Side-chain changes in a minibinder against O-demethylpuromycin-O-methyltransferase

We begin with a 91-residue minibinder that lays its first helix along a bacterial enzyme, O-demethylpuromycin-O-methyltransferase, with support from its second helix. All structures and binding effects here are model predictions, not experimental findings.

Target sequence: MDDTPHAASTLAPTAAPQEPPPHVTLIQMATAAWVSRLVYAAARLDLADHLAPGPRSAEDLAVPLGLHAPSLHRFMRCLASLGVLAEQAGQRFALTALGEALKTGAPGSARATILTIGSPWFAGAFDDIAYSLQTGRTAFEKAQGVPLFDYLGRHPDEASLFSETMVGFHGREPPAVAEAYDFSTFGTVVDVGGATGNLIAAILARHEGPRGILFDRPHVVADAPALLAERRVQARVAIEAGDFFETVPAGGDAYVLSHVIHDWSEEQCLTILRHVRKAMQPDGRLLLVEMVLPAGDTPHPGKVLDMVMLVLPGGQERTEEEYRQLLAKAGFRLTRVIPTSSDVSIVEATPGT

Starting binder: MKYSREDYRRMFRSFMYGALLLANAERVLRRLLDSDDEDDVEEDRRLLRSFLNYMSKEELKAMVRRYEKKNGGNSEKFEEFLRELDDDDDD

This is the structural model for those sequences.
Amino acid sequence: MDDTPHAASTLAPTAAPQEPPPHVTLIQMATAAWVSRLVYAAARLDLADHLAPGPRSAEDLAVPLGLHAPSLHRFMRCLASLGVLAEQAGQRFALTALGEALKTGAPGSARATILTIGSPWFAGAFDDIAYSLQTGRTAFEKAQGVPLFDYLGRHPDEASLFSETMVGFHGREPPAVAEAYDFSTFGTVVDVGGATGNLIAAILARHEGPRGILFDRPHVVADAPALLAERRVQARVAIEAGDFFETVPAGGDAYVLSHVIHDWSEEQCLTILRHVRKAMQPDGRLLLVEMVLPAGDTPHPGKVLDMVMLVLPGGQERTEEEYRQLLAKAGFRLTRVIPTSSDVSIVEATPGT
Amino acid sequence: MKYSREDYRRMFRSFMYGALLLANAERVLRRLLDSDDEDDVEEDRRLLRSFLNYMSKEELKAMVRRYEKKNGGNSEKFEEFLRELDDDDDD
Repeated sequence: MDDTPHAASTLAPTAAPQEPPPHVTLIQMATAAWVSRLVYAAARLDLADHLAPGPRSAEDLAVPLGLHAPSLHRFMRCLASLGVLAEQAGQRFALTALGEALKTGAPGSARATILTIGSPWFAGAFDDIAYSLQTGRTAFEKAQGVPLFDYLGRHPDEASLFSETMVGFHGREPPAVAEAYDFSTFGTVVDVGGATGNLIAAILARHEGPRGILFDRPHVVADAPALLAERRVQARVAIEAGDFFETVPAGGDAYVLSHVIHDWSEEQCLTILRHVRKAMQPDGRLLLVEMVLPAGDTPHPGKVLDMVMLVLPGGQERTEEEYRQLLAKAGFRLTRVIPTSSDVSIVEATPGT
Repeated sequence: MKYSREDYRRMFRSFMYGALLLANAERVLRRLLDSDDEDDVEEDRRLLRSFLNYMSKEELKAMVRRYEKKNGGNSEKFEEFLRELDDDDDD
């Protein structure tokens, strides 16, 4: 309940706002789930698209949507109270600027994101987060019987929904990584798990000295020759197919693992890292290209992302100290964490004594 | 499938991080405004630049300016960020 500040006329405007009591804050967090479901329902109904031509009443929309008109009116009234719609004369509702962001294909549209997060396979896995907390295994695989990316392969409609959102999300990371670290001192840079070679290509394009080895599974590197030729670095990159759980190419001066470590369990990570340790030159460098979480209680979206990873695809996000401990178990000494202009940092390590 | 399994894994993670970053936009802006530590300010600027992976430069500038206006007008930290963002443009 707000108070009129008459008695506090000397109160400085820059004073921190009074926070709600803790129980109020927690209840607000919990009831946000109701708002999330309402916004999901609006997206599922394509409500914003039906309102794009202009203001409409629930009676206008009930027939094409196959809905109960009085309930739809109550729903639209609720969305208006949330700022998604604006009520007008004649019980009509119009889109607000916020509501425009629910339209299919609108610039900056949130529709695909809302539909993905609210989908039965995504939200349902989160309903059983306790399983993941008890076991360290994904609630998704428990619910669906298969790992997430096998499921998405079997359900192309679900996969296309979030991949449509990511059209145009392209590797700002490879140039950012190549810029943030001086690779020019290495003779050979090994890109372990480097997929089609975007990162090694960016490194070699920026640094004239090194040669590259691109290492990944046979079917993964199949498209690498085309990418490397397009980037005009094909003469400097050897493509080697294999399984980093079995071996990695020997004799490299720098070993780069981009988005590899966060995918695997600690035991699996140690297997990979021990192969790298054995394969590298004595004065070599290990470079992990990963998001590095801030220490302590500092808010960061990656800390919630880590919970998404636990529940759905598996894997984890780590702090610098967690990386230090993991690396030490594999015979490496973490030397630096180097920020890039992207979401990732470079975790640099050397062989330990 | 149009992309490899590894591509979809990276896309999923990036997609989820982007959703979480956007959901926390006001907290990111508040932290940048309130931070007194030079290292924290630089971290917060880097986090704010991450929005360019998920929105246009014009959208980011508009978001910053809208937040600045809501919170009592010009902030030197935000104006410095906006200048840096403009300086990244090709001349």

On the binder's first helix, Phe12 nestles among target Trp121, Phe122, Phe149 and Phe162, with the hydrophobic Phe15, Met16 and Leu20 continuing the contact surface. Binder Arg9 and Arg13 form salt bridges with target Asp263 and Glu317, respectively. We compare each mutant with the reference, the best design so far.

1. Glu6→Leu + Arg9→Pro + Phe15→His is predicted to be strongly deleterious. No reliable pose emerges, so we must reason from the old contacts. Proline cannot keep the salt bridge to target Asp263 and may distort the helix, while histidine brings polarity beside target Phe162 and Met166.

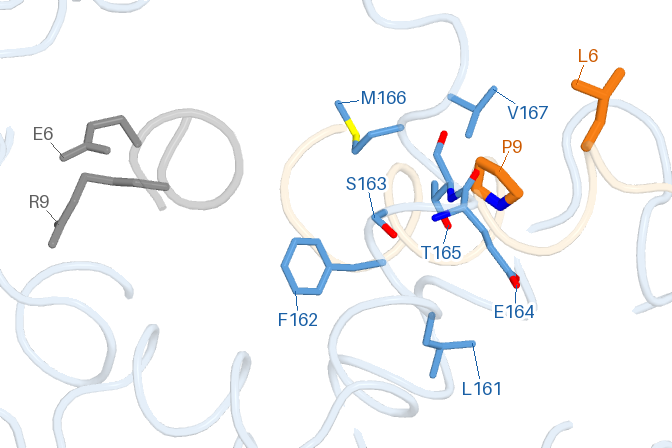
Arg9→Pro and Glu6→Leu are overlaid on the reference pose, with old side chains gray, new ones orange and target residues Leu161 to Val167 blue. Dashes in these pictures mark polar contacts in a single prediction; the discussion ignores those that don't recur across predictions.

2. Arg9→Lys + Met11→Gly + Leu20→Ala underperforms in silico, and its placement is uncertain. Lysine keeps the charge that faced target Asp263, but not arginine's geometry. Glycine may loosen the helix beside target Ser163, and alanine probably falls short of target Val304 and Leu305.

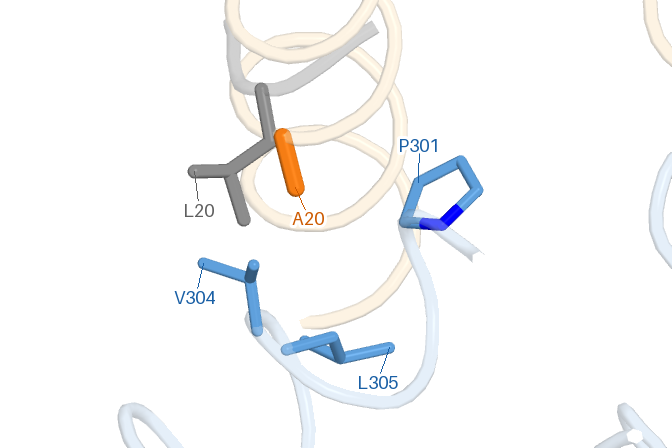
Leu20→Ala is shown with target Pro301, Val304 and Leu305.

3. With Glu6→Asp + Arg13→Tyr + Tyr54→Trp, the modelled interface deteriorates sharply. The changes remove the charge paired with target Glu317 and replace a tyrosine hydrogen-bonded to target Asp343. Without a dependable pose, we cannot assign the loss to any one change.

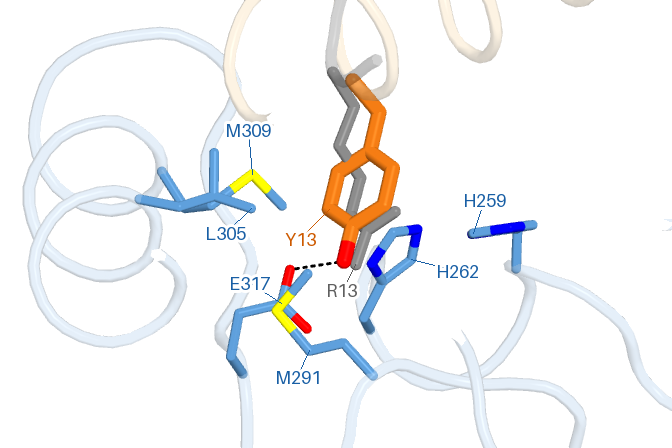
Arg13→Tyr appears among target His259, His262, Met309 and Glu317.

4. Arg5→Lys + Phe15→Tyr + Leu20→Glu underperforms badly in silico and cannot be placed reliably. Leu20 rested against target Val304 and Leu305, where burying a carboxylate should be costly. The added hydroxyl near target Phe162 may also fit poorly.

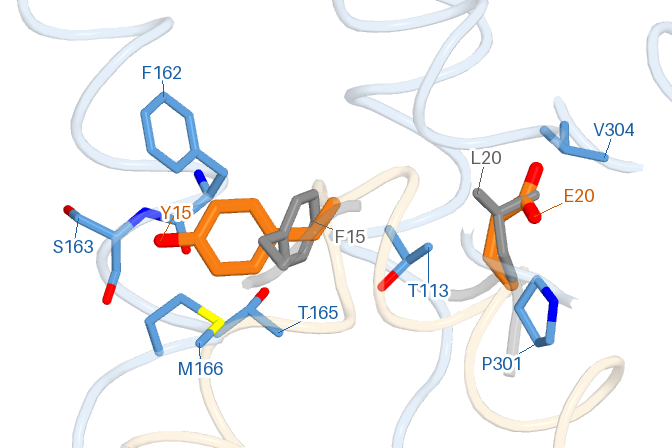
Phe15→Tyr and Leu20→Glu are overlaid on the reference pose near target Thr113, Phe162, Pro301 and Val304.

5. Arg5→Leu + Leu20→Val + Leu52→Met is predicted to be deleterious. Position 5 still meets target Phe149, and position 52 still only grazes target Arg172. The shorter Val20 trades target Leu305 for Pro301, and binder Phe12 loses target Trp121, suggesting looser hydrophobic packing.

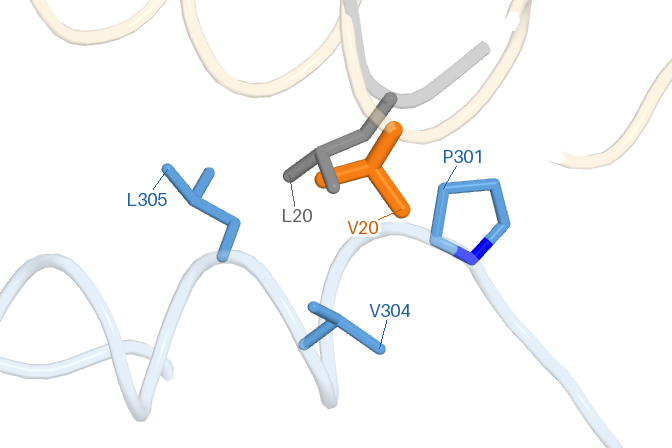
Leu20→Val is drawn beside target Pro301, Val304 and Leu305.

6. With Arg13→Tyr + Ser14→His + Arg30→Lys, the modelled interface improves greatly, and this mutant becomes the reference. Tyr13 exchanges the salt bridge to target Glu317 for a hydrogen bond, keeps target His262, Leu305 and Met309, and adds His259. A ring tipped with a hydroxyl plausibly suits this partly polar pocket. His14 leans on target Phe169, which serine only brushed, while position 30 stays off the interface. Tyr13 also appeared in mutant 3, so the accompanying changes evidently matter.

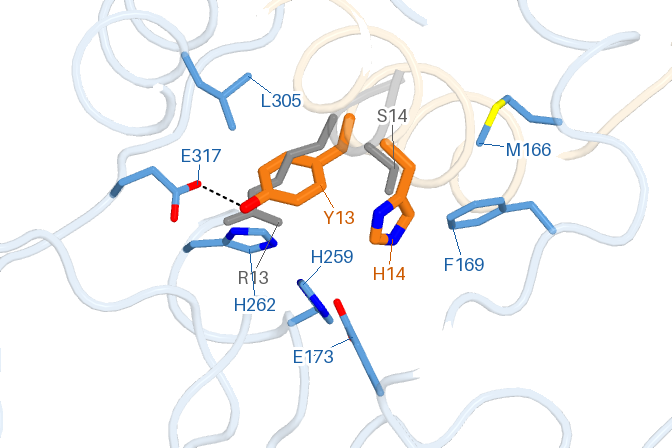
Arg13→Tyr and Ser14→His are shown with target Phe169, His259, His262 and Glu317.

7. Phe15→Thr + Met16→Gln + Tyr17→Met is predicted to be highly deleterious, leaving no trustworthy pose. Phe15 covered target Thr113, Thr116 and Phe162; Met16 met target Phe122 and Val308; and Tyr17 lay against target Met291 and Leu305. Smaller or more polar replacements probably serve this largely nonpolar surface poorly.

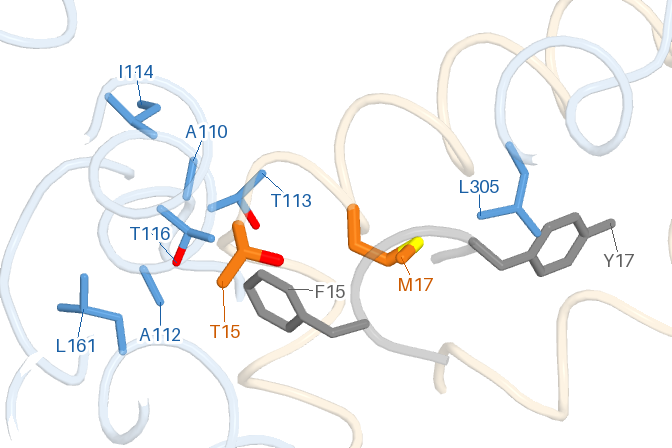
Phe15→Thr and Tyr17→Met are overlaid on the reference pose with target Ala112, Thr113, Thr116 and Leu305.

8. Asn24→Met + Arg31→Ser + Asn53→Asp underperforms severely in silico, with its position on the target unresolved. Serine is probably too short to keep Arg31's hydrogen bond to the backbone of target Pro299. Aspartate puts a charge where Asn53 touched target Phe169. Asn24 had only skimmed target Pro301.

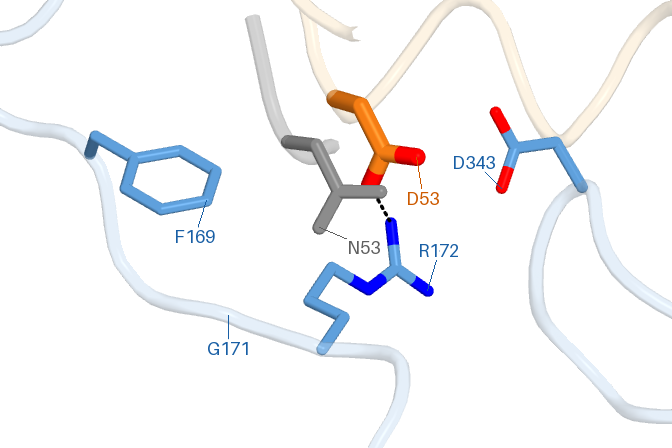
Asn53→Asp appears with target Phe169, Arg172 and Asp343.

9. Under Asn24→Gln + Leu47→Asn + Glu59→Arg, the modelled interface deteriorates greatly, and no convincing pose remains. The old contacts explain little: Asn24 and Leu47 only brushed the target loop around Pro301, and Glu59 had no steady partner there. Losing the leucine might disturb the binder's own fold.

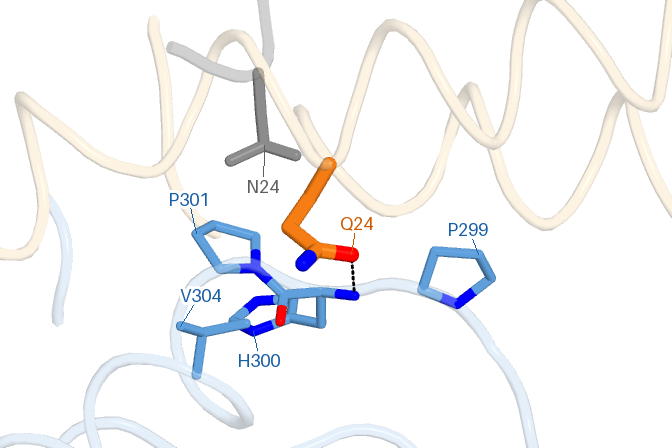
Asn24→Gln is drawn with target Pro299, His300, Pro301 and Val304.

10. Lys2→Tyr + Arg9→Gly + Tyr13→Thr is predicted to be severely deleterious. The pose is unclear, but the new side chains cannot form the salt bridges from Lys2 to target Glu164 and from Arg9 to target Asp263. Threonine also probably underfills the pocket by target His262 and Glu317.

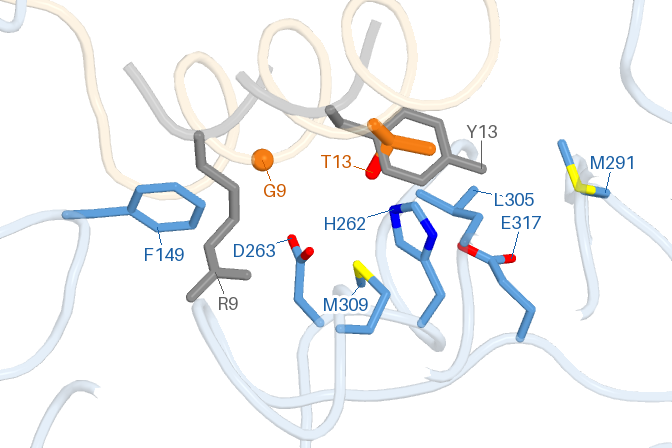
Tyr13→Thr and Arg9→Gly are shown with target Phe149, His262, Asp263 and Glu317.

11. Glu6→Lys + Met16→Ile + Leu20→Ile outperforms the reference in silico and replaces it. Where glutamate hardly engaged, Lys6 forms a salt bridge with target Asp216 and a hydrogen bond to the backbone of target Gly193. Both isoleucines keep their predecessors' partners, with Ile16 adding target Leu305 and Ile20 adding target Pro301. Charge pairing and fuller nonpolar packing may both contribute.

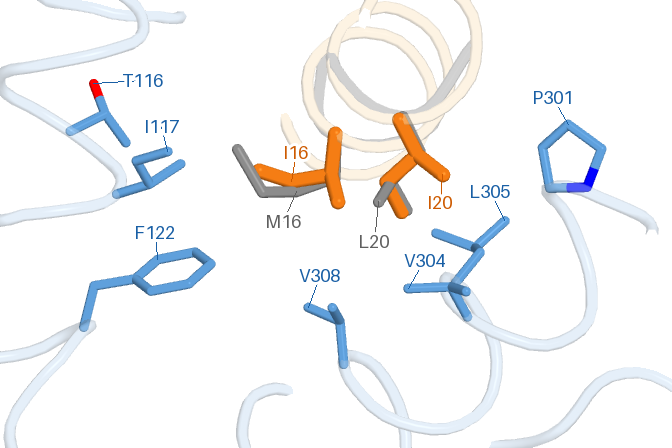
Met16→Ile and Leu20→Ile appear among target Phe122, Pro301, Val304, Leu305 and Val308.

12. Asn24→Met + Glu43→Met + Asp44→Phe is predicted to be beneficial, and we carry it forward. None of the old polar side chains touched the target steadily. Now Met24 lies along target Pro299, His300 and Pro301, while on the second helix Met43 reaches target Pro294 and His300, and Phe44 meets target Thr298. Covering this loop with hydrophobic groups appears to outweigh losses such as binder Arg31's hydrogen bond.

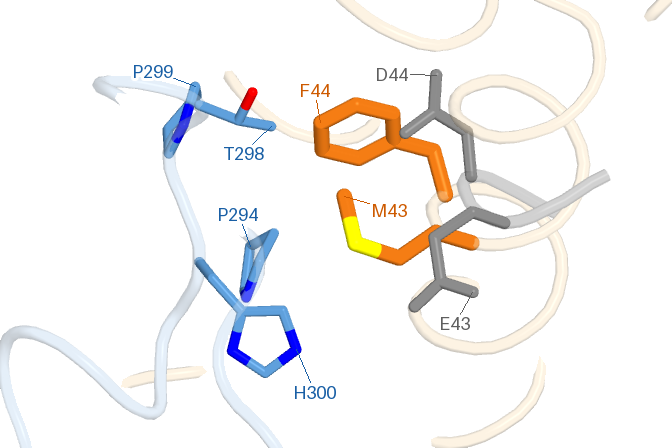
Glu43→Met and Asp44→Phe are drawn with target Pro294, Thr298, Pro299 and His300.

13. Tyr17→Lys + Val28→Ile + Glu42→Ala is predicted to be roughly neutral, so the reference stays. Lys17 keeps target Met291 and Leu305, gives up Pro301, and forms salt bridges with target Glu173 and Asp343. Binder Arg9 meanwhile loses its hydrogen bonds to the target backbone, perhaps offsetting the gain. Positions 28 and 42 make no lasting contact.

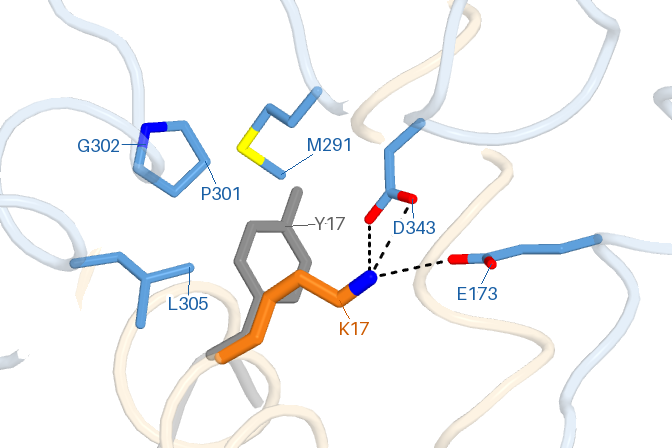
Tyr17→Lys is shown with target Glu173, Met291, Leu305 and Asp343.

14. With Phe15→Leu + Phe44→Leu + Arg46→Val, the modelled interface deteriorates. Leu15 no longer reaches target Ala112 or Met166, and Leu44 loses target Thr298. Val46 settles against target Ser342 and binder Arg31 picks up Thr298, but these gains apparently cannot replace the broad aromatic rings.

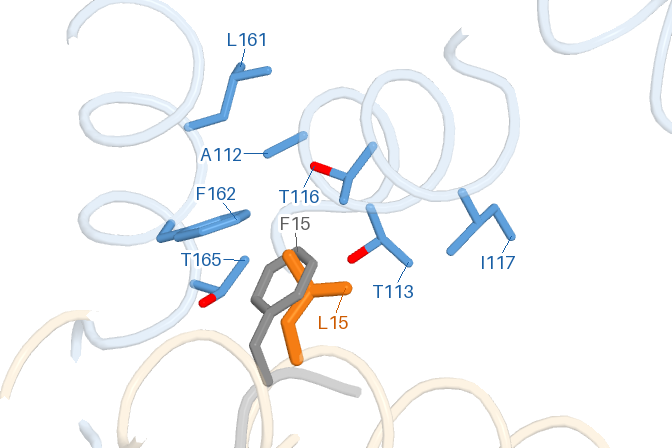
Phe15→Leu appears among target Ala112, Thr113, Thr116, Phe162 and Thr165.

The best design is therefore mutant 12, which includes the changes from mutants 6 and 11. It far outperforms the start in silico, with a confidently predicted interface.

Final binder: MKYSRKDYRRMFYHFIYGAILLAMAERVLKRLLDSDDEDDVEMFRRLLRSFLNYMSKEELKAMVRRYEKKNGGNSEKFEEFLRELDDDDDD

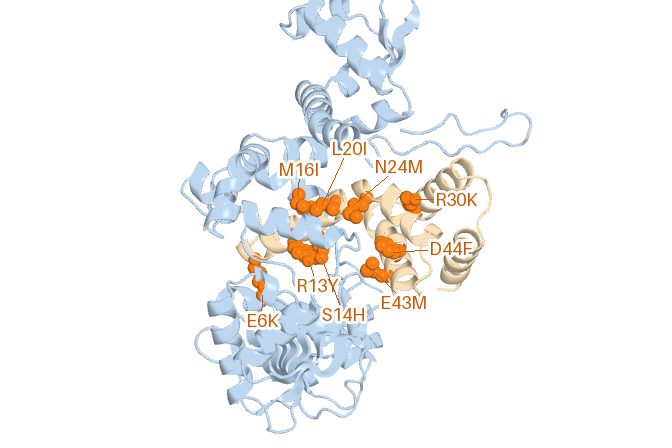
The whole final complex shows the target in pale blue, the binder in pale orange and the side chains that differ from the start as orange spheres.

So what does this target want? Because the changes came in groups, individual preferences remain inferences. The predictions favor a first helix with aromatic Phe12 and Phe15 around target Phe162, and isoleucines at 16 and 20 against target Leu305. Around that core, they favor positive Lys6 and Arg9 facing target Asp216 and Asp263, Tyr13 reaching target Glu317, and His14 against target Phe169. Position 17 appears to accept tyrosine or lysine. Large hydrophobic side chains at 24, 43 and 44 extend the interface over the target loop from Pro294 to Pro301. The predictions disfavor proline or glycine in the first helix, smaller or more polar residues at 15, 16 and 20, and giving up Arg9.